Nanobody variants against a putative bacterial pterin-4-alpha-carbinolamine dehydratase

The surface this nanobody covers combines helices bearing nonpolar and glutamine side chains, a neighbouring loop and the C-terminal tail. It belongs to the target, a putative bacterial pterin-4-alpha-carbinolamine dehydratase. All structures and binding effects here are computed, not measured, and may be mistaken.

Target sequence: MRLADQPLSTHSRQLLTRTEIDPLLADLPAWQLVEIDDVPRLTKSYAFSNFAEALAFTTQVGQLAEAENHHPALLTEWGKVTVSWWTHSLGGVQRNDLIMASRTDRLLETAGH

Starting nanobody: DVQLVESGGGLVQAGGSLRLSCAASGFTFMIYNMYWGRQAPGKGREWVSGITAIGGRAYYADSVKGRFTISRDNAKNTLYLQMNNLKPEDTALYYCAREDFGTNRLDYWGQGTQVTVSS

Folding the sequences together gives this model.
Amino acid sequence: MRLADQPLSTHSRQLLTRTEIDPLLADLPAWQLVEIDDVPRLTKSYAFSNFAEALAFTTQVGQLAEAENHHPALLTEWGKVTVSWWTHSLGGVQRNDLIMASRTDRLLETAGH
Amino acid sequence: DVQLVESGGGLVQAGGSLRLSCAASGFTFMIYNMYWGRQAPGKGREWVSGITAIGGRAYYADSVKGRFTISRDNAKNTLYLQMNNLKPEDTALYYCAREDFGTNRLDYWGQGTQVTVSS
Repeated sequence: MRLADQPLSTHSRQLLTRTEIDPLLADLPAWQLVEIDDVPRLTKSYAFSNFAEALAFTTQVGQLAEAENHHPALLTEWGKVTVSWWTHSLGGVQRNDLIMASRTDRLLETAGH
Repeated sequence: DVQLVESGGGLVQAGGSLRLSCAASGFTFMIYNMYWGRQAPGKGREWVSGITAIGGRAYYADSVKGRFTISRDNAKNTLYLQMNNLKPEDTALYYCAREDFGTNRLDYWGQGTQVTVSS
């Protein structure tokens, strides 16, 4: 089962260690665990043809986050969006952050036909 | 409330053209992938065409490639289907649909607009 297909949990508040995260990164291509100011987060940069596309993707991620009440950091530049997921109240990465990272990747996929 | 309202259908002779419109409201149209489908009498729904939000990439069923063109105008919140060289087998109820972000499945549909192609 793809991480993106899993429901977010309201019961789990356990931070994941790097050892627990690393096997799951196989399902999260180009996502990296990055530490900023002693707070680990899942981070990926996405490339686009121009600022309008980057802004559209940023808005898609924002609406996904709002629907799930779980929010990332977003840095939007001309032709590039950097997305970072972590759980602020826990100060690190939990399973829900991995699920949201997977759902972020899925935004660029189209419906099957 | 999400609403999708199709228009532009009608009766046309084979070889003719029609342009369908789908007016969208109640959501941020420009960030959603959008689709056209159709349903002929006594048949199941058939996918016709799709267009992505990012990049504006168009996709078509084999049966309509080269004859139909999907487009969108994000400023007008409107999806279009230009149908050229129409054939009797194109006769159907045509509907637009929106793709859900979380599931990549269609979550809202319009009521449709009838296209009838006489031989």

Residues are numbered sequentially along each chain, without an antibody scheme. Each design is made from the running best and compared with it.

1. Q: Is G102E, in the binder's CDR3, tolerated without loss of affinity? A: Yes, predicted affinity is about the same. Glutamate keeps glycine's backbone hydrogen bond to target R106 and leans on target L64, while binder N104 gains a hydrogen bond to that arginine. The added contacts bring no evident benefit, and the start remains the running best.

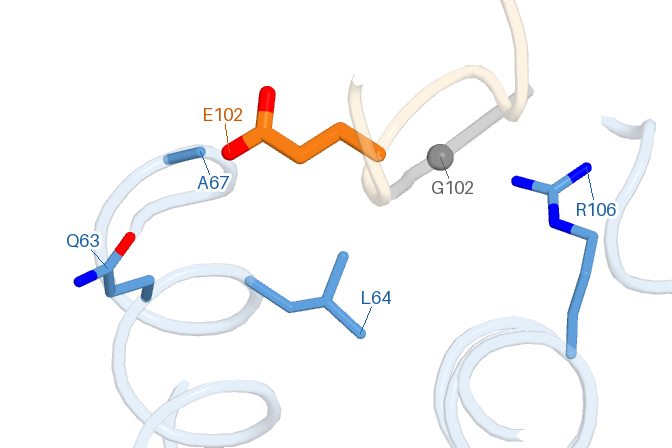
G102E near target Q63, L64, A67 and R106, with the old side chain gray, the new one orange and target residues blue. In every panel, a dashed line is a polar contact in that particular model; the description keeps to bonds found in a majority of the models.

2. Q: Which tag fits I31L in CDR1: better, worse or tie? A: Worse, by prediction. Isoleucine rests against target A56 and T59, with its backbone hydrogen-bonded to target Q60. The leucine variant cannot be placed reliably. Since the side chains are isomers, branching may matter on this helix. I31 stays.

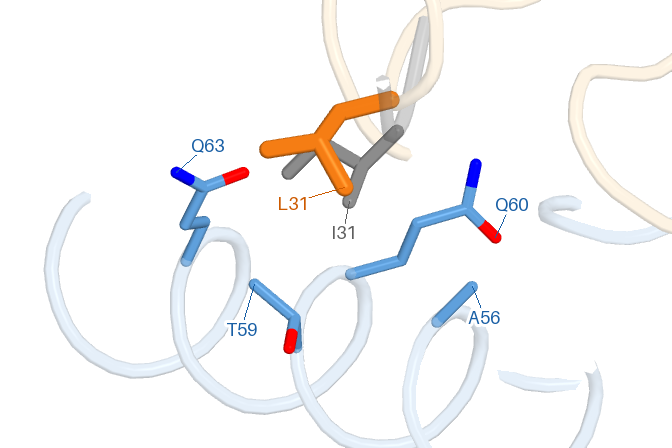
I31L beside target A56, T59, Q60 and Q63.

3. Q: Does N104R in CDR3 leave binding unchanged? A: No, predicted binding goes up. Asparagine touches target R106 and A111; arginine lies along target R106 and hydrogen-bonds to its backbone and that of target E109. These bonds plausibly outweigh the nearby like charge. Binder Y35 and L106 now meet target H113, while binder E99 leaves target A111. This becomes the running best.

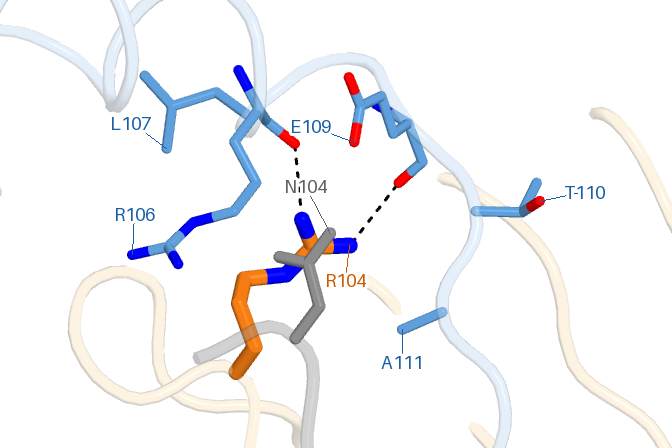
N104R with target R106, E109 and A111.

4. Q: Does F101Y in CDR3 favour or disfavour binding? A: It strongly disfavours predicted binding. Phenylalanine sits against target Q60, Q63 and L107, whereas tyrosine yields no dependable arrangement. The added hydroxyl may be too bulky or too polar for this spot. The mutation is dropped.

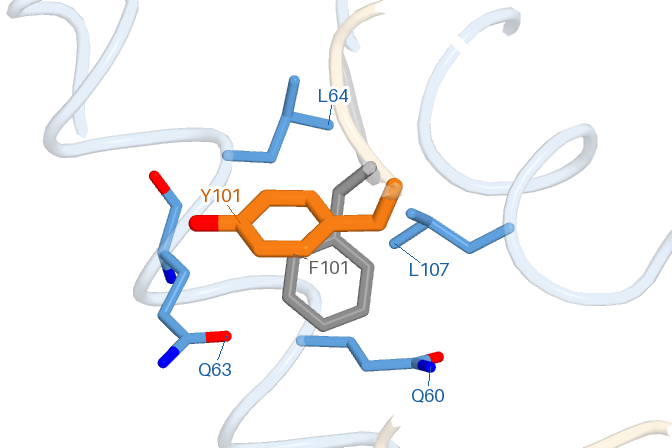
F101Y among target Q60, Q63, L64 and L107.

5. Q: Does G55R/G102A weaken or strengthen binding? A: It strengthens predicted binding. In CDR2, G55 only grazes target E53, while arginine lies against target F48 and hydrogen-bonds to the backbone of target A47. In CDR3, alanine gives up glycine's backbone bond to target R106 and makes only light contacts. Binder I54 also leaves target E53. Both mutations enter the running best, though this comparison cannot divide the credit.

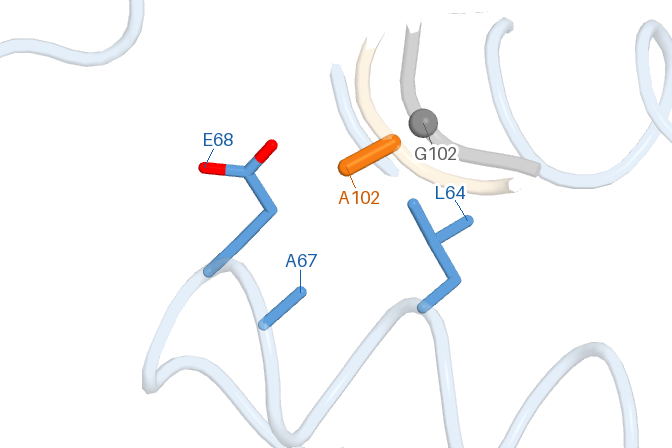
G102A near target L64, A67 and E68.

6. Q: Is A102Y/R105N in CDR3 tolerated without loss of affinity? A: No, predicted affinity falls. Tyrosine turns alanine's light touch into packing against target A67 and E68, asparagine loses arginine's faint contact with target H113, and binder F101 slips off target Q60. The added bulk may shift the loop, but either mutation could be responsible. Neither is kept.

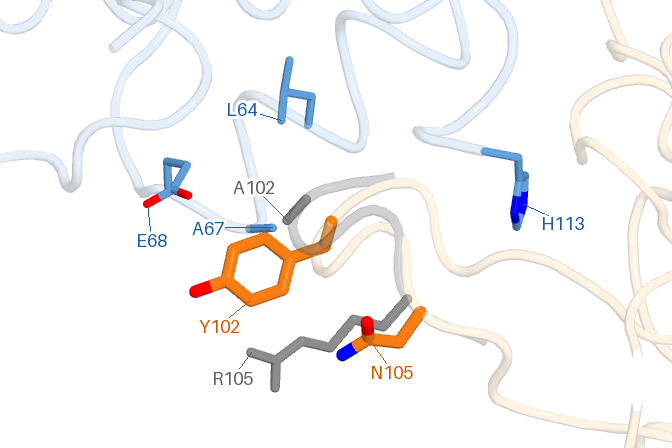
A102Y/R105N with target L64, A67, E68 and H113.

7. Q: Is E99N in CDR3 better, worse or a tie? A: Far worse, as computed. In the running best, glutamate touches and hydrogen-bonds to target H113. Asparagine finds no lasting partner, and binder R104 loses its bonds to the backbone of target R106 and E109. Holding the tail probably takes glutamate's reach, its charge or both, so E99 stays.

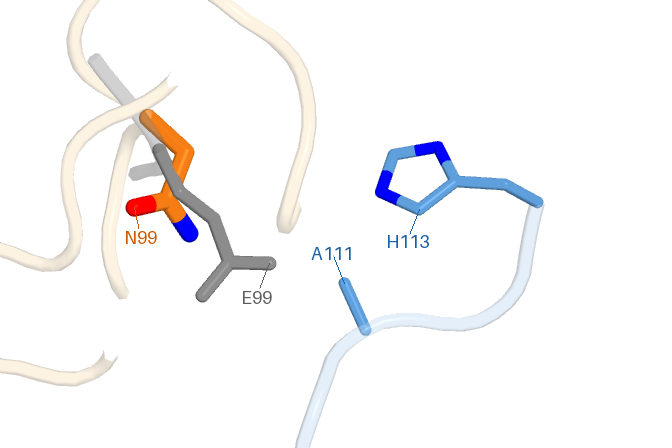
E99N beside target A111 and H113.

8. Q: Does L106T in the binder's CDR3 leave binding unchanged? A: No, predicted binding drops sharply. Leucine supports target H113, a contact the smaller, more polar threonine cannot maintain. Binder Y59 loses its bond to the backbone of target A111, although binder N33 and E99 gain bonds to the tail's backbone. These apparently cannot replace nonpolar support for the histidine, and leucine is retained.

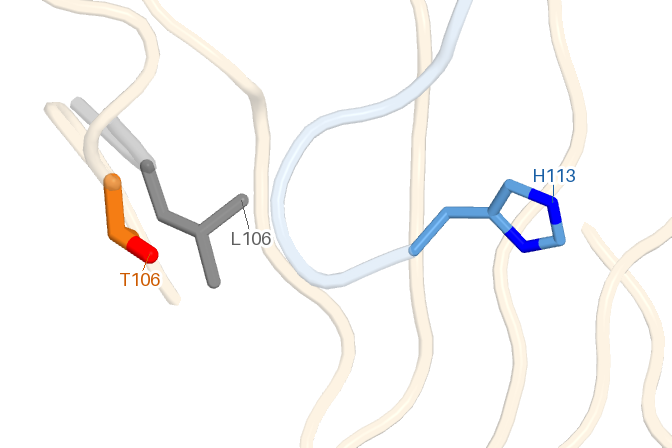
Binder L106T next to target H113.

9. Q: Does Y59V in CDR2 favour or disfavour binding? A: Neither, by prediction. Tyrosine covers target T110 and A111 and hydrogen-bonds to the latter's backbone. Valine keeps only the T110 contact, but binder Y35 picks up a bond to target A111, which may compensate. The running best keeps Y59.

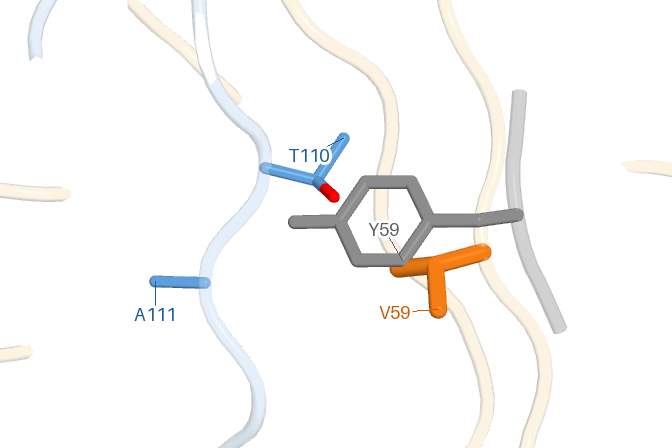
Y59V beside target T110 and A111.

10. Q: Does I54T in CDR2 weaken or strengthen binding? A: It greatly weakens predicted binding. Isoleucine nestles among target F48, A56, F57, Q60 and L108; with threonine, the complex is too uncertain to read. A smaller side chain bearing a hydroxyl probably suits this largely hydrophobic patch poorly. I54 stays.

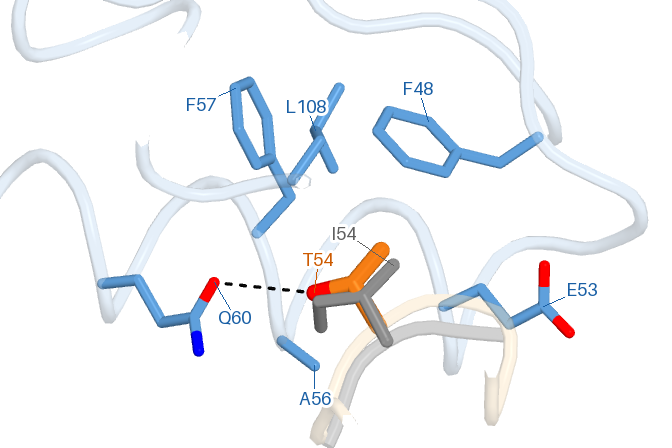
I54T among target F48, A56, F57, Q60 and L108.

11. Q: Is R55V in CDR2 tolerated without loss of affinity? A: No, modelled affinity declines. Arginine contacts target F48 and bonds to the backbone of target A47, while valine holds on to neither. It seems too short, and its side chain cannot donate a hydrogen bond. The mutation is set aside.

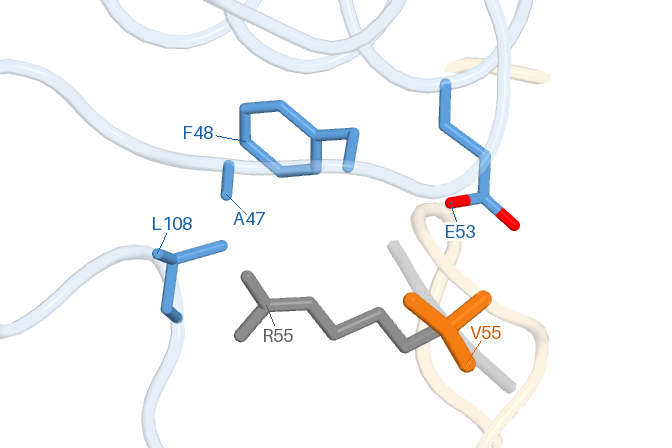
R55V near target A47, F48, E53 and L108.

12. Q: Which tag fits R55L: better, worse or tie? A: Worse, as modelled. Leucine preserves the contact with target F48 but loses the bond to target A47, while binder A102 gains a backbone bond to target R106. Taken with valine, this suggests that arginine's hydrogen bond matters beyond simple packing. R55 stays.

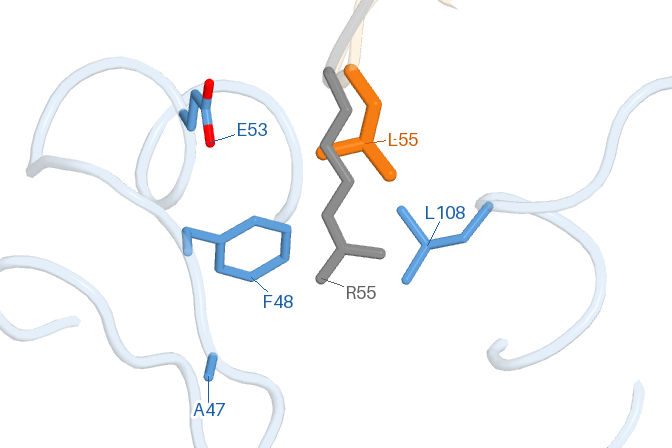
R55L near target A47, F48, E53 and L108.

13. Q: Does Y32W in CDR1 leave binding unchanged? A: No, predicted binding goes down. Tyrosine only brushes target Q63, and tryptophan only brushes target Q60. Such faint contacts do not explain the loss. Y32 is retained.

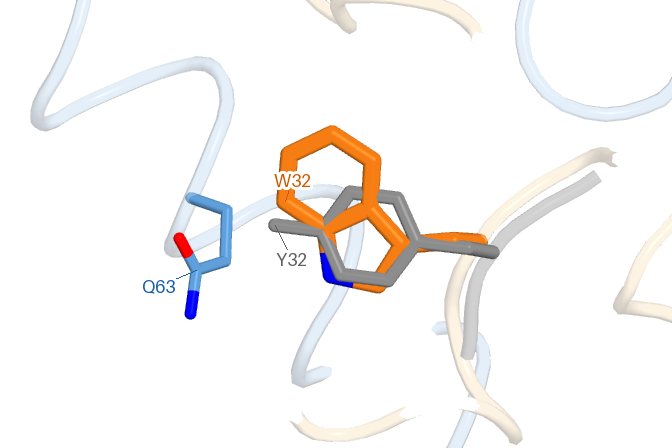
Y32W beside target Q63.

14. Q: Does A53L in CDR2 favour or disfavour binding? A: It heavily disfavours computed binding. Alanine scarcely reaches target Q60, whereas leucine presses against target Q60, L107 and L108. Other contacts appear too, but binder I54 shifts from target Q60 and L108 toward target E53, and binder I31 loses target T59. Leucine apparently displaces well-seated neighbours, so A53 stays.

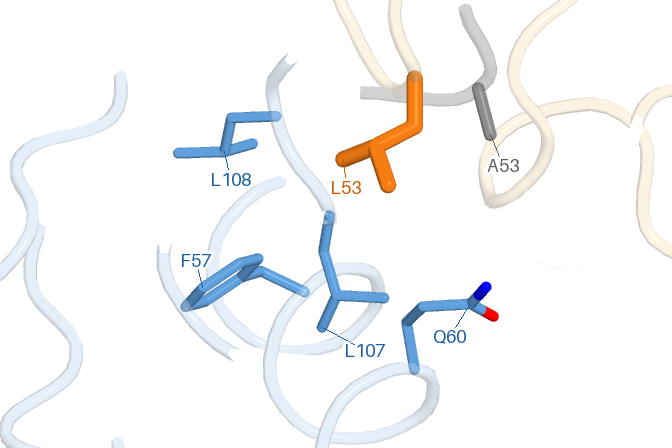
A53L among target F57, Q60, L107 and L108.

15. Q: Does E99D/R105K in CDR3 weaken or strengthen binding? A: It weakens predicted binding. Aspartate loses glutamate's bond to target H113 and just skims target A111; lysine loses arginine's slight touch on that histidine. Binder Y59 and R104 lose bonds to the target backbone as binder N33 and Y35 gain some. With charges conserved, length or shape may matter, though neither mutation is isolated. Both are dropped.

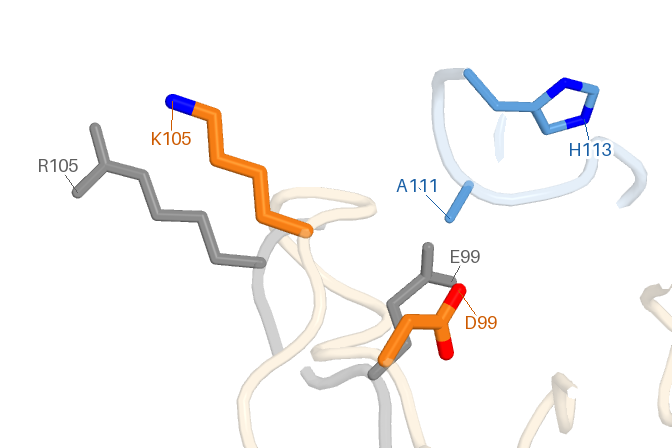
E99D/R105K with target A111 and H113.

16. Q: Is F101I in CDR3 tolerated without loss of affinity? A: Yes, and predicted affinity improves greatly. Isoleucine keeps phenylalanine's contacts with target Q60 and Q63, and binder A102 now settles against target L64. Alongside the tyrosine result, this suggests that a compact nonpolar side chain lets the loop fit the helix more closely. This becomes the running best.

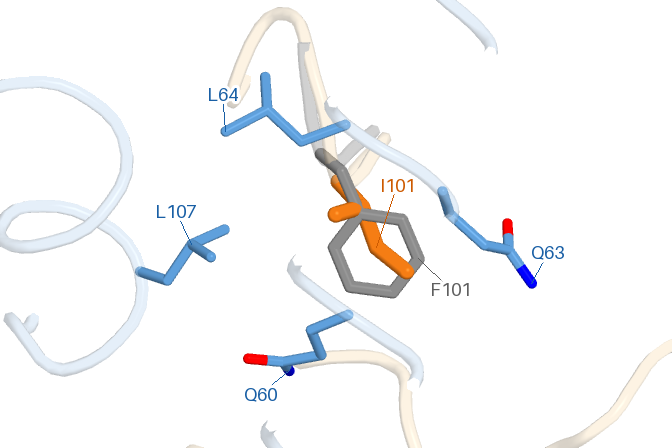
F101I among target Q60, Q63, L64 and L107.

17. Q: Is Y35W/I54Q, spanning CDR1 and CDR2, better, worse or a tie? A: Far worse, by prediction. Tryptophan still touches target H113 but lacks tyrosine's hydrogen bond. Glutamine leaves most of isoleucine's hydrophobic patch, keeping target A56 and bonding to the backbone of target E53. Binder R55 loses its bond to target A47, and binder E99 releases target H113. Either mutation could be costly, and neither is kept.

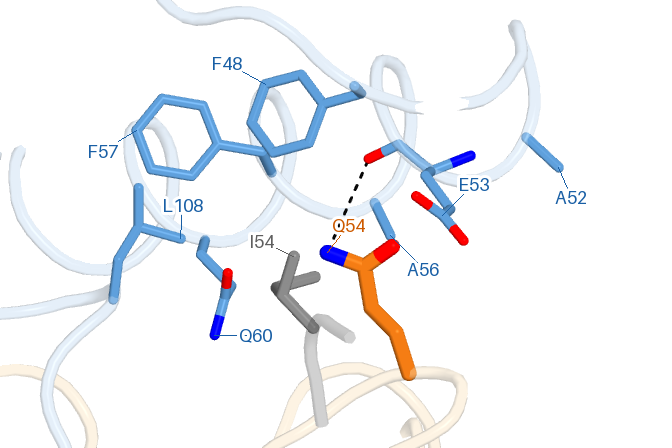
I54Q among target F48, E53, A56, F57 and L108.

18. Q: Does Y35L/A53Q, in CDR1 and CDR2, leave binding unchanged? A: No, predicted binding falls steeply. Beforehand, tyrosine bonds to target H113 and alanine lightly meets target Q60; afterwards, no trustworthy placement emerges. Leucine lacks the hydroxyl and glutamine may crowd the helix, but their effects cannot be separated. The running best stands.

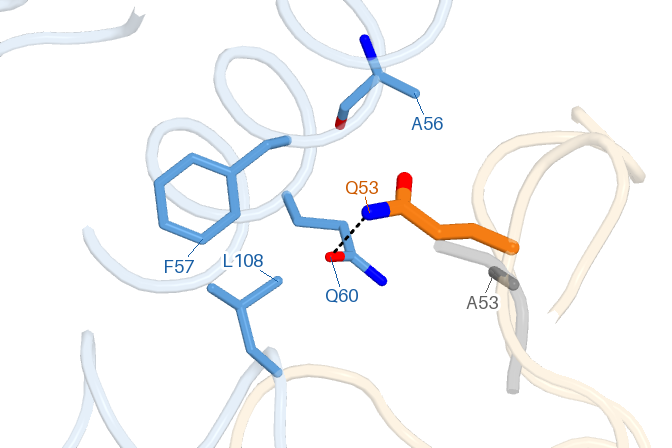
A53Q near target A56, F57, Q60 and L108.

The overall best is design 16, carrying G55R/F101I/G102A/N104R. It is predicted to bind far better than the start, and its interface is modelled with confidence.

Final sequence: DVQLVESGGGLVQAGGSLRLSCAASGFTFMIYNMYWGRQAPGKGREWVSGITAIRGRAYYADSVKGRFTISRDNAKNTLYLQMNNLKPEDTALYYCAREDIATRRLDYWGQGTQVTVSS

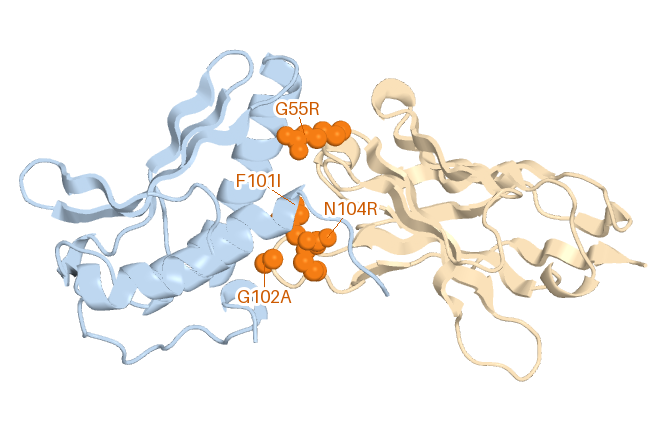
The final complex, with the target pale blue, the binder pale orange and side chains that differ from the start as orange spheres.

What does this target want from a binder? On the helical face, the predictions favour compact nonpolar side chains: binder I54 in the patch around target F48, F57 and L108, binder I31 against target A56 and T59, and binder I101 against target Q60 and Q63. They favour long hydrogen-bond donors, binder R55 and R104, for reaching the target's backbone. At the tail, they favour holding target H113 with hydrogen bonds from binder Y35 and E99 and nonpolar support from binder W47 and L106.

Binder positions 59 and 102 appear to allow some variation. The predictions argue against polar residues at binder position 54, bulk at 53, aromatic rings at 101, tryptophan at 32, and shorter side chains at 55, 99 or 106. They also suggest that a new contact is worth little if it unseats the ones around it.